Engineer: The methionine that begins the target chain lies at the site we're discussing. The target is the gp18 domain-containing baseplate plug protein of cyanophage Pam3, and the binder is a nanobody.

The target sequence: MNLQEIPLTPNNQHFSITLAGQLLNMRIIWRDAAGWVMDLMNSADEVLISGAPLVPGVDLLAQYKHLGIKGALVVAVENTAEQYPSKTNLGLASHLYFIPESP

The starting binder: QVQLQESGGGLVQPGGSLRLSCAASGLTISRSLGSWYRQAPGKERELVATTLALAGYIQYADSVKGRFTISRDNAKNTVSLQMNSLKPEDTAVYYCNLEYFERPGTDGYWGQGTQVTVSS

Structure prediction before any mutation:
């Protein structure tokens, strides 16, 4: 497996990313009540996943395996002081990883 | 220099148990994706179990779910595979793999493999 970090910053952001050979667009937005939230779109910006919170302990793609993205999308937080991505730690002490399925 | 040392393989009867261990030196397993693979003669290497502790992520191959448990000990810098209810089809060379979070160009590190044989 070739683990891939998706580099983030503690800002609202929208960028292109290739996951398991599939070109996608990703949007990360801070929402006060929900924290950091991910939308995932195909290359034509058609929405595939809307409003997925960035939380550790789950595969963010678990309910979306029908989309054919071959892998898991997971959140890690480095330090014990914060249990989830905060407004200020995204991309610094908190990270987004793609774990491709084994070939 | 990174080294992975696997141990715990051997010969066991069907229904028996083994515990494989992968001790790492030269890297810290807490920031790695830790995996066990196996390869039986004449077959392709297949993923058995994987864990990323920072993310609370664990995955098992369907053929081993409920029988195998992957774990890690960060203080001992080891990744382990508890194998229970072993079957002849579990016979293979088992390999430890650690993939660091660096991107790109990092393929991870492999152990030399440990033989597991399940036979009457």
């Amino acid at each position: 497996m070739n683990l891939q970090e998706i580099p983030l910053t503690p800002n609202n952001q929208h960028f292109s990313i290739t996951l398991a050979g599939q070109l996608l667009n990703m949007r990360i937005i801070w929402r006060d009540a929900a924290g950091w939230v991910m939308d995932l779109m195909n290359s034509a910006d058609e929405v595939l996943i809307s409003g997925a919170p960035l939380v550790p302990g789950v595969d963010l793609l678990a309910q979306y395996k029908h989309l054919g993205i071959k892998g898991a999308l997971v959140v890690a937080v480095e330090n014990t002081a914060e249990q989830y991505p905060s407004k200020t730690n995204l991309g610094l002490a908190s990270h987004l990883y793609f774990i491709p399925e084994s070939p | 220099q990174v080294q992975l040392q696997e141990s715990g393989g051997g010969l066991v009867q069907p229904g028996g148990s083994l515990r494989l261990s992968c001790a790492a030196s030269g890297l810290t397993i807490s920031r790695s994706l830790g995996s066990w693979y196996r390869q039986a003669p004449g077959k392709e290497r297949e993923l058995v179990a994987t864990t990323l502790a920072l993310a609370g992520y664990i995955q098992y191959a369907d053929s081993v779910k409920g029988r195998f448990t992957i774990s890690r000990d960060n203080a001992k810098n080891t990744v382990s595979l508890q194998m229970n209810s072993l079957k002849p089809e579990d016979t293979a060379v088992y390999y430890c793999n650690l993939e660091y979070f660096e991107r790109p160009g990092t393929d991870g590190y492999w152990g030399q493999g440990t033989q597991v044989t399940v036979s009457s």

Analyst: Every structure and every shift in binding here is computed, not measured. Numbering runs sequentially along each chain, with no antibody scheme. Each mutant is made from the best binder so far, the template, and compared with it.

Engineer: What does glutamate 99 to tryptophan do, in CDR3?

Analyst: By the model, that mutant is less likely to bind. Neither it nor the starting binder can be placed reliably on the target, so contacts offer no explanation.

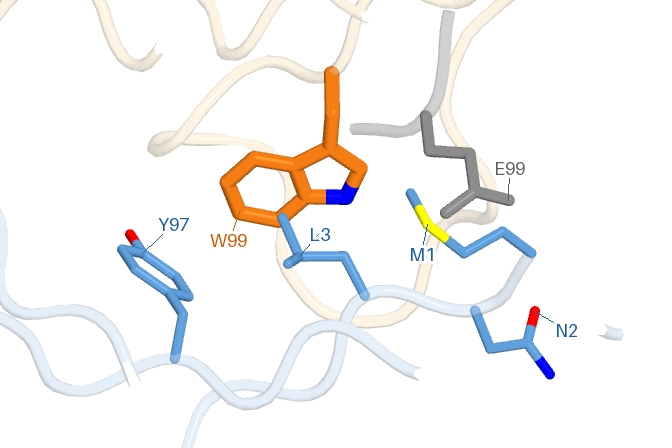
Glutamate 99 to tryptophan, with the old side chain gray, the new one orange, and target Met1, Asn2, Leu3 and Tyr97 blue. These views use one predicted model apiece and draw its polar contacts as dashes; some don't hold up in repeat predictions, and the text doesn't count them.

Engineer: And glycine 56 to lysine, in CDR2?

Analyst: Predicted binding becomes more likely, and this is the new template. The binder now has a defined placement, with Lys56 grazing target Pro56 and Gly57. So little contact explains little, though replacing a flexible glycine may steady the loop.

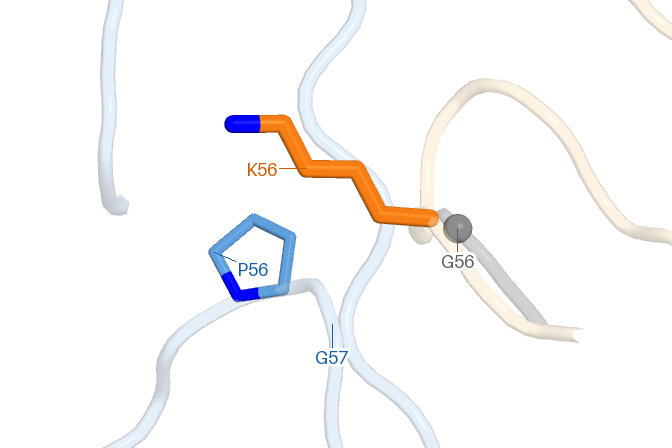
Glycine 56 to lysine, with target Pro56 and Gly57.

Engineer: How about threonine 106 to phenylalanine, in CDR3?

Analyst: The model sees little difference, so the template stays. Threonine brushes target Met1 and Asn2, while the larger ring only skims Asn2.

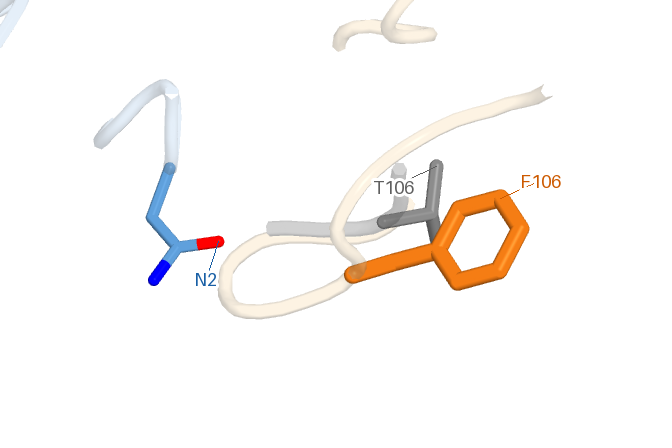
Threonine 106 to phenylalanine, with target Asn2.

Engineer: Phenylalanine 101 to alanine, in the same loop?

Analyst: This mutant is far more likely to bind, by the model, and becomes the template. Both side chains rest against target Leu3 and Tyr97. Elsewhere, binder Leu52 gains packing with target Ile99, and binder Leu54 loses a backbone hydrogen bond to target Val77. Perhaps the smaller residue lets the binder settle better on this hydrophobic surface.

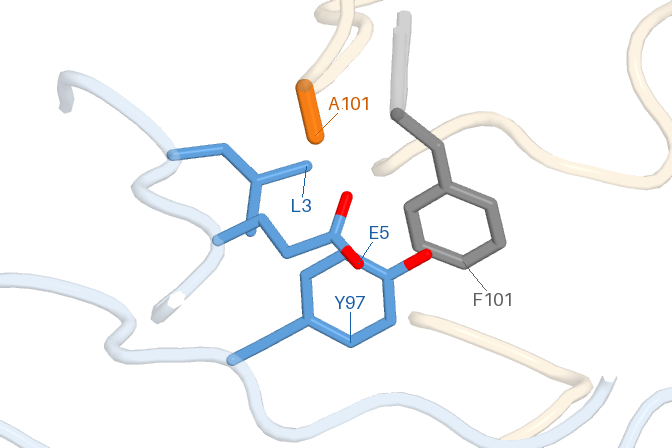
Phenylalanine 101 to alanine, the old binder overlaid on the new pose, with target Leu3, Glu5 and Tyr97.

Engineer: What about tyrosine 57 to tryptophan, in CDR2?

Analyst: Binding is predicted to be about as likely, and tyrosine stays. Either ring covers target Ala72, Val74 and Ile99. The backbone bond from binder Leu54 to target Val77 returns, without evident benefit.

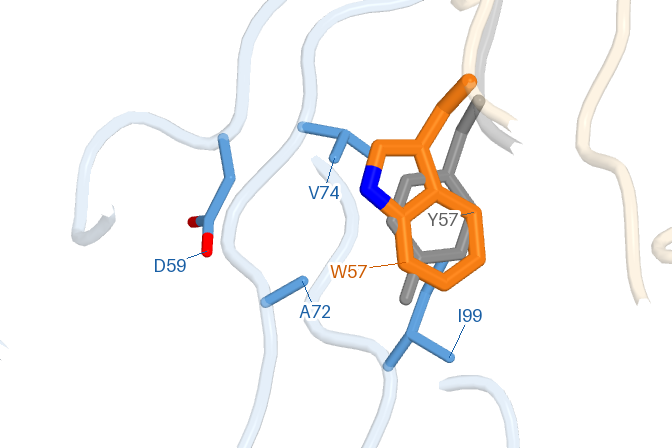
Tyrosine 57 to tryptophan, with target Asp59, Ala72, Val74 and Ile99.

Engineer: Suppose we combine leucine 33 to tryptophan in CDR1, tyrosine 57 to phenylalanine in CDR2, and glutamate 99 to isoleucine and tyrosine 100 to phenylalanine in CDR3?

Analyst: The model finds that far less likely to bind, and cannot place it reliably. In the template, Leu33 lies against target Met1, Leu3 and Ile99, Tyr57 covers its hydrophobic patch, and Tyr100 grazes target Leu3. Binder Glu99 hydrogen-bonds to that leucine's backbone, which an isoleucine side chain cannot do, but no single change can be blamed.

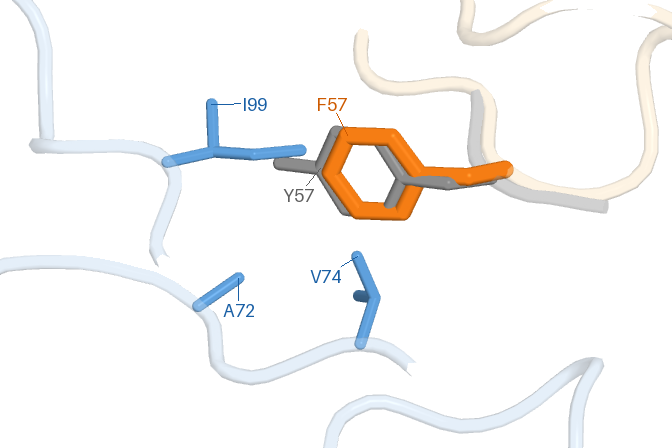
Tyrosine 57 to phenylalanine, the mutant overlaid on the template's pose, with target Ala72, Val74 and Ile99.

Engineer: Leucine 54 to isoleucine, in CDR2?

Analyst: The prediction is essentially level, so the template stands. Leucine meets target Glu78, and isoleucine reaches target Ala76 too, which apparently adds little.

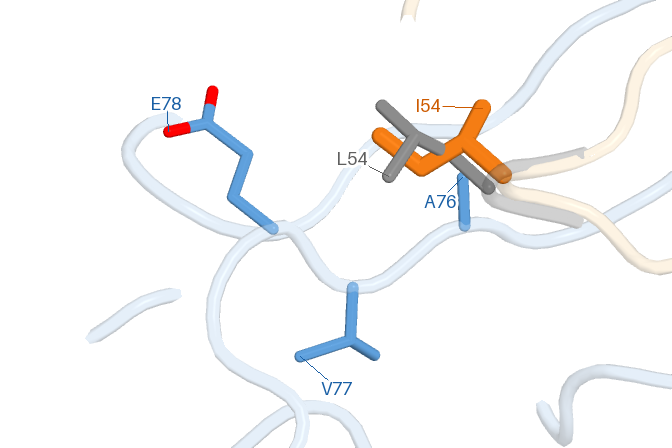
Leucine 54 to isoleucine, with target Ala76, Val77 and Glu78.

Engineer: And next door, alanine 55 to tyrosine?

Analyst: Modelled binding is far less likely. Alanine nestles against target Val74 and Ala76, its backbone hydrogen-bonded to that of target Gly57. Tyrosine holds no lasting contact, and binder Leu52 loses target Ile99. The ring is probably too big for the space.

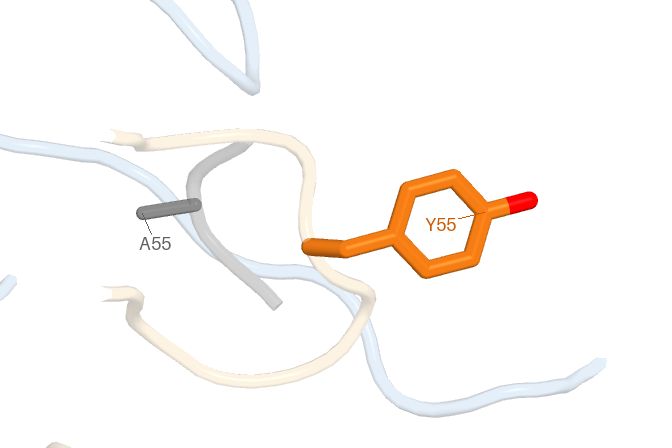
Alanine 55 to tyrosine, the old binder overlaid on the new pose, with no target residue near enough to draw.

Engineer: What comes of leucine 33 to isoleucine, alanine 55 to serine, tyrosine 100 to tryptophan and glycine 105 to threonine, across all three loops?

Analyst: Together they make predicted binding far less likely, leaving no dependable placement. The template's Tyr100 and Gly105 only brush the target, while its Leu33 and Ala55 pack against hydrophobic residues. That makes the latter pair the likelier suspects, though neither is isolated.

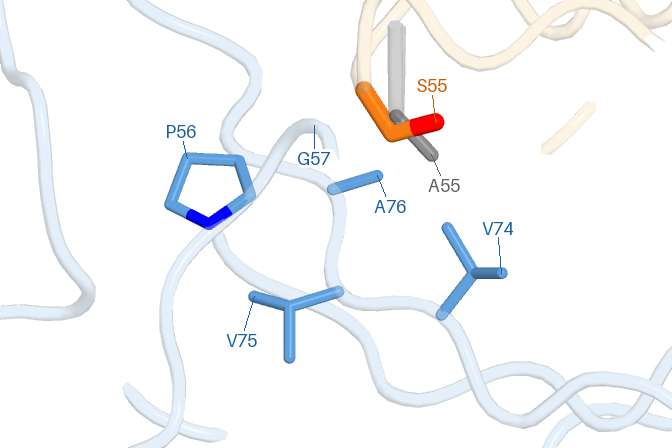
Alanine 55 to serine, with target Pro56, Gly57, Val74, Val75 and Ala76.

Engineer: Take leucine 33 to tryptophan, threonine 50 to valine in CDR2, alanine 101 to phenylalanine and glycine 105 to tryptophan. What then?

Analyst: By the model, it is far less likely to bind, and its placement is uncertain. It adds bulk where the template's Leu33 and Ala101 meet target Leu3, undoing the earlier gain at 101, and alters binder Thr50, which touches target Met1. Crowding is plausible, but the effects cannot be separated.

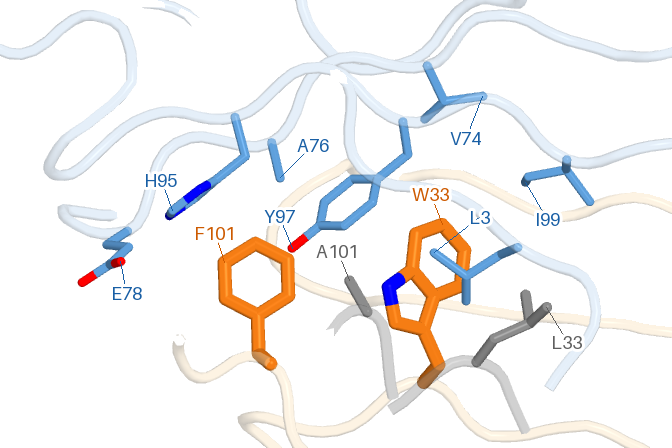
Leucine 33 to tryptophan and alanine 101 to phenylalanine, with target residues including Leu3, Tyr97 and Ile99.

Engineer: How does alanine 55 to glutamate fare?

Analyst: It is less likely to bind, by the model. Glutamate touches target Pro56, Gly57 and Ala76, but gives up alanine's backbone bond and its contact with target Val74. New contacts elsewhere, including a hydrogen bond from binder Arg31 to target His95, don't compensate. As with tyrosine, a larger residue seems to displace the backbone.

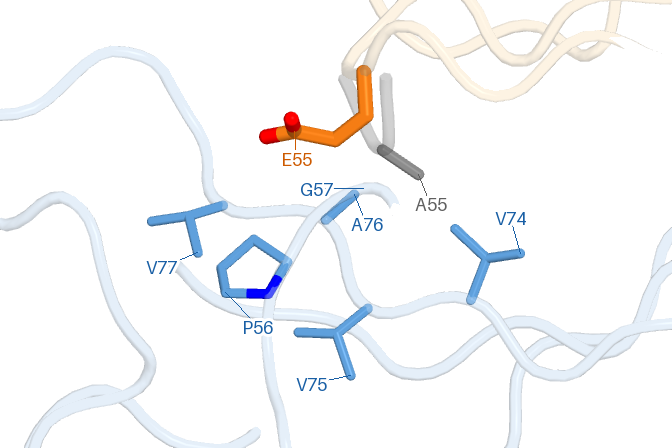
Alanine 55 to glutamate, with target residues including Pro56, Gly57, Val74 and Ala76.

Engineer: Glycine 105 to valine, in CDR3?

Analyst: The computed likelihood hardly moves, and glycine stays. It only grazes target Asn2, and valine has no consistent partner, so little seems at stake.

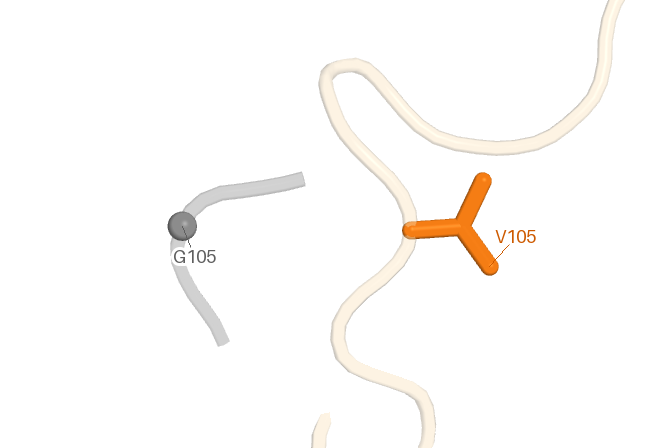
Glycine 105 to valine, the old binder overlaid on the new pose, with no target residue near enough to draw.

Engineer: And arginine 31 to lysine, in CDR1?

Analyst: The two are about equally likely to bind in the model, so arginine remains. Each forms a salt bridge with target Glu78, suggesting that either positive charge serves.

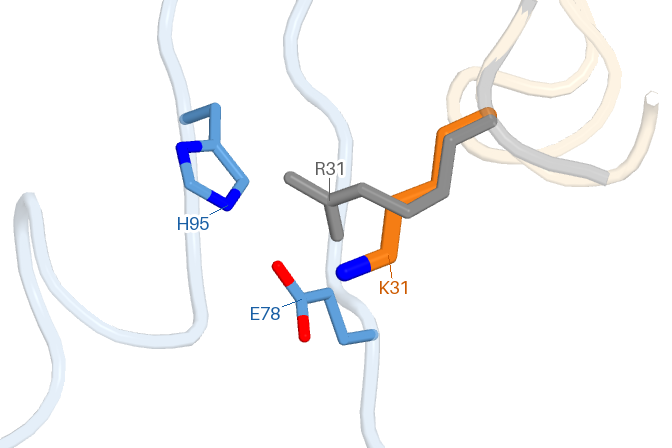
Arginine 31 to lysine, with target Glu78 and His95.

Engineer: What about leucine 52 to phenylalanine and leucine 54 to isoleucine in CDR2, with threonine 106 to phenylalanine and glycine 108 to glutamate in CDR3?

Analyst: That mutant is more likely to bind, by the model, and all four changes enter the template. Phe52 keeps target Tyr97 and trades Ile99 for Leu3 and Val74, a hydrophobic setting that suits a ring. Ile54 meets target Ala76 instead of Glu78. Phe106 now rests on target Asn2, which Glu108 brushes. Binder Glu99 shifts its packing from target Met1 to Asn2, and binder Arg103 gains a salt bridge with target Glu5. The changes at 54 and 106 are neutral alone on earlier templates, so the gain may come from the others or from the combination.

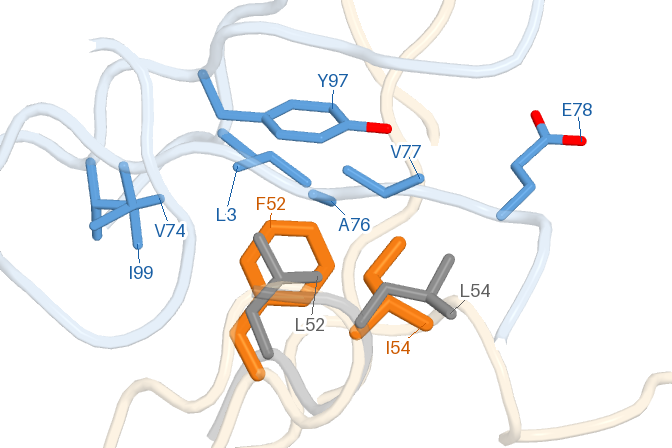
Leucine 52 to phenylalanine and leucine 54 to isoleucine, with target residues including Leu3, Val74, Ala76 and Tyr97.

Engineer: Tyrosine 57 to isoleucine?

Analyst: Binding becomes far less likely in the prediction. Isoleucine keeps target Val74 but leaves Ala72 and Ile99 for Gly57 and Val58. Despite some new contacts, binder Thr50 loses target Met1 and binder Ala101 loses target Leu3. Since tryptophan is tolerated, this patch probably needs a broad aromatic face.

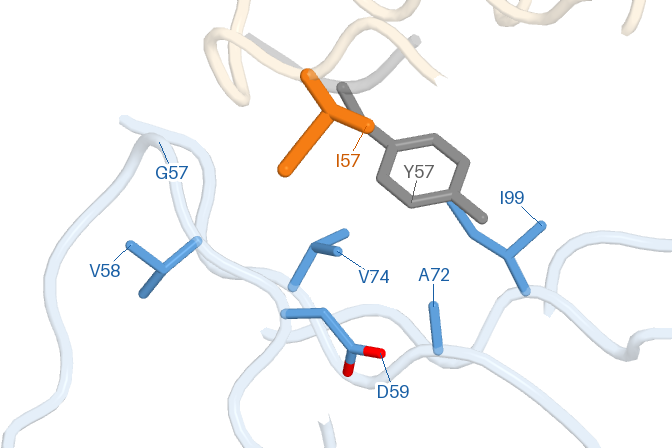
Tyrosine 57 to isoleucine, with target residues including Gly57, Val58, Ala72, Val74 and Ile99.

Engineer: And leucine 33 to isoleucine, lysine 56 to aspartate, tyrosine 100 to phenylalanine and phenylalanine 106 to leucine?

Analyst: The model makes this mutant far less likely to bind. Ile33 touches target Met1 instead of Leu3 and Ile99, Asp56 only skims target Gly57, and Phe100 and Leu106 hold no stable contact. Binder Glu99 also loses its grip on target Asn2. Every mutant altering Leu33 fares badly, but each carries other changes too.

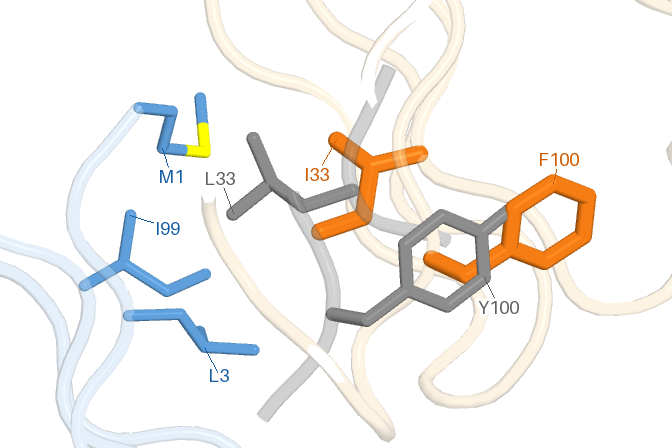
Leucine 33 to isoleucine and tyrosine 100 to phenylalanine, with target Met1, Leu3 and Ile99.

Engineer: Which design comes out best overall?

Analyst: The template carrying Phe52, Ile54, Lys56, Ala101, Phe106 and Glu108. By the model, it is far more likely to bind than the starting binder, and its interface is confidently predicted.

Its sequence: QVQLQESGGGLVQPGGSLRLSCAASGLTISRSLGSWYRQAPGKERELVATTFAIAKYIQYADSVKGRFTISRDNAKNTVSLQMNSLKPEDTAVYYCNLEYAERPGFDEYWGQGTQVTVSS

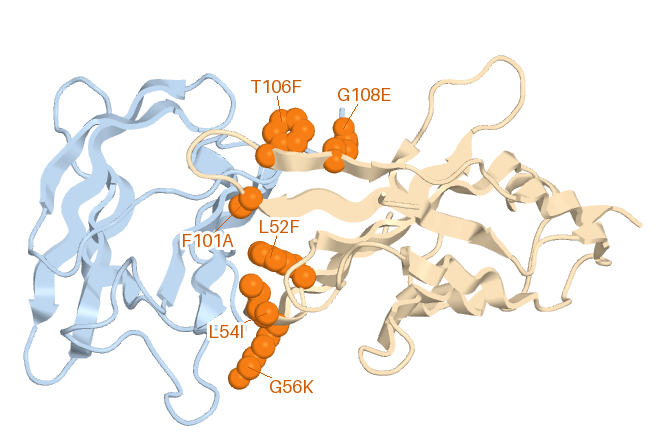
The final complex, with the target pale blue, the binder pale orange and side chains that differ from the start as orange spheres.

Engineer: So what does this target want from a binder?

Analyst: The predictions favor hydrophobic cover over target Leu3, Val74, Tyr97 and Ile99, in carefully matched sizes. On the binder, the clearest preferences are a large aromatic at 57 and small residues at 101 and 55, where the backbone bonds to target Gly57. Lysine is favored over glycine at 56, while support for Leu33 and Phe52 comes only from combined changes.

Around that core, the favored design holds target Met1 with Tyr37, Leu47 and Thr50, and bonds to the adjoining backbone through Glu99. Positive side chains at 31 and 103 pair with target Glu78 and Glu5, respectively. The predictions argue against bulk at 55 or 101, and against giving up the ring at 57.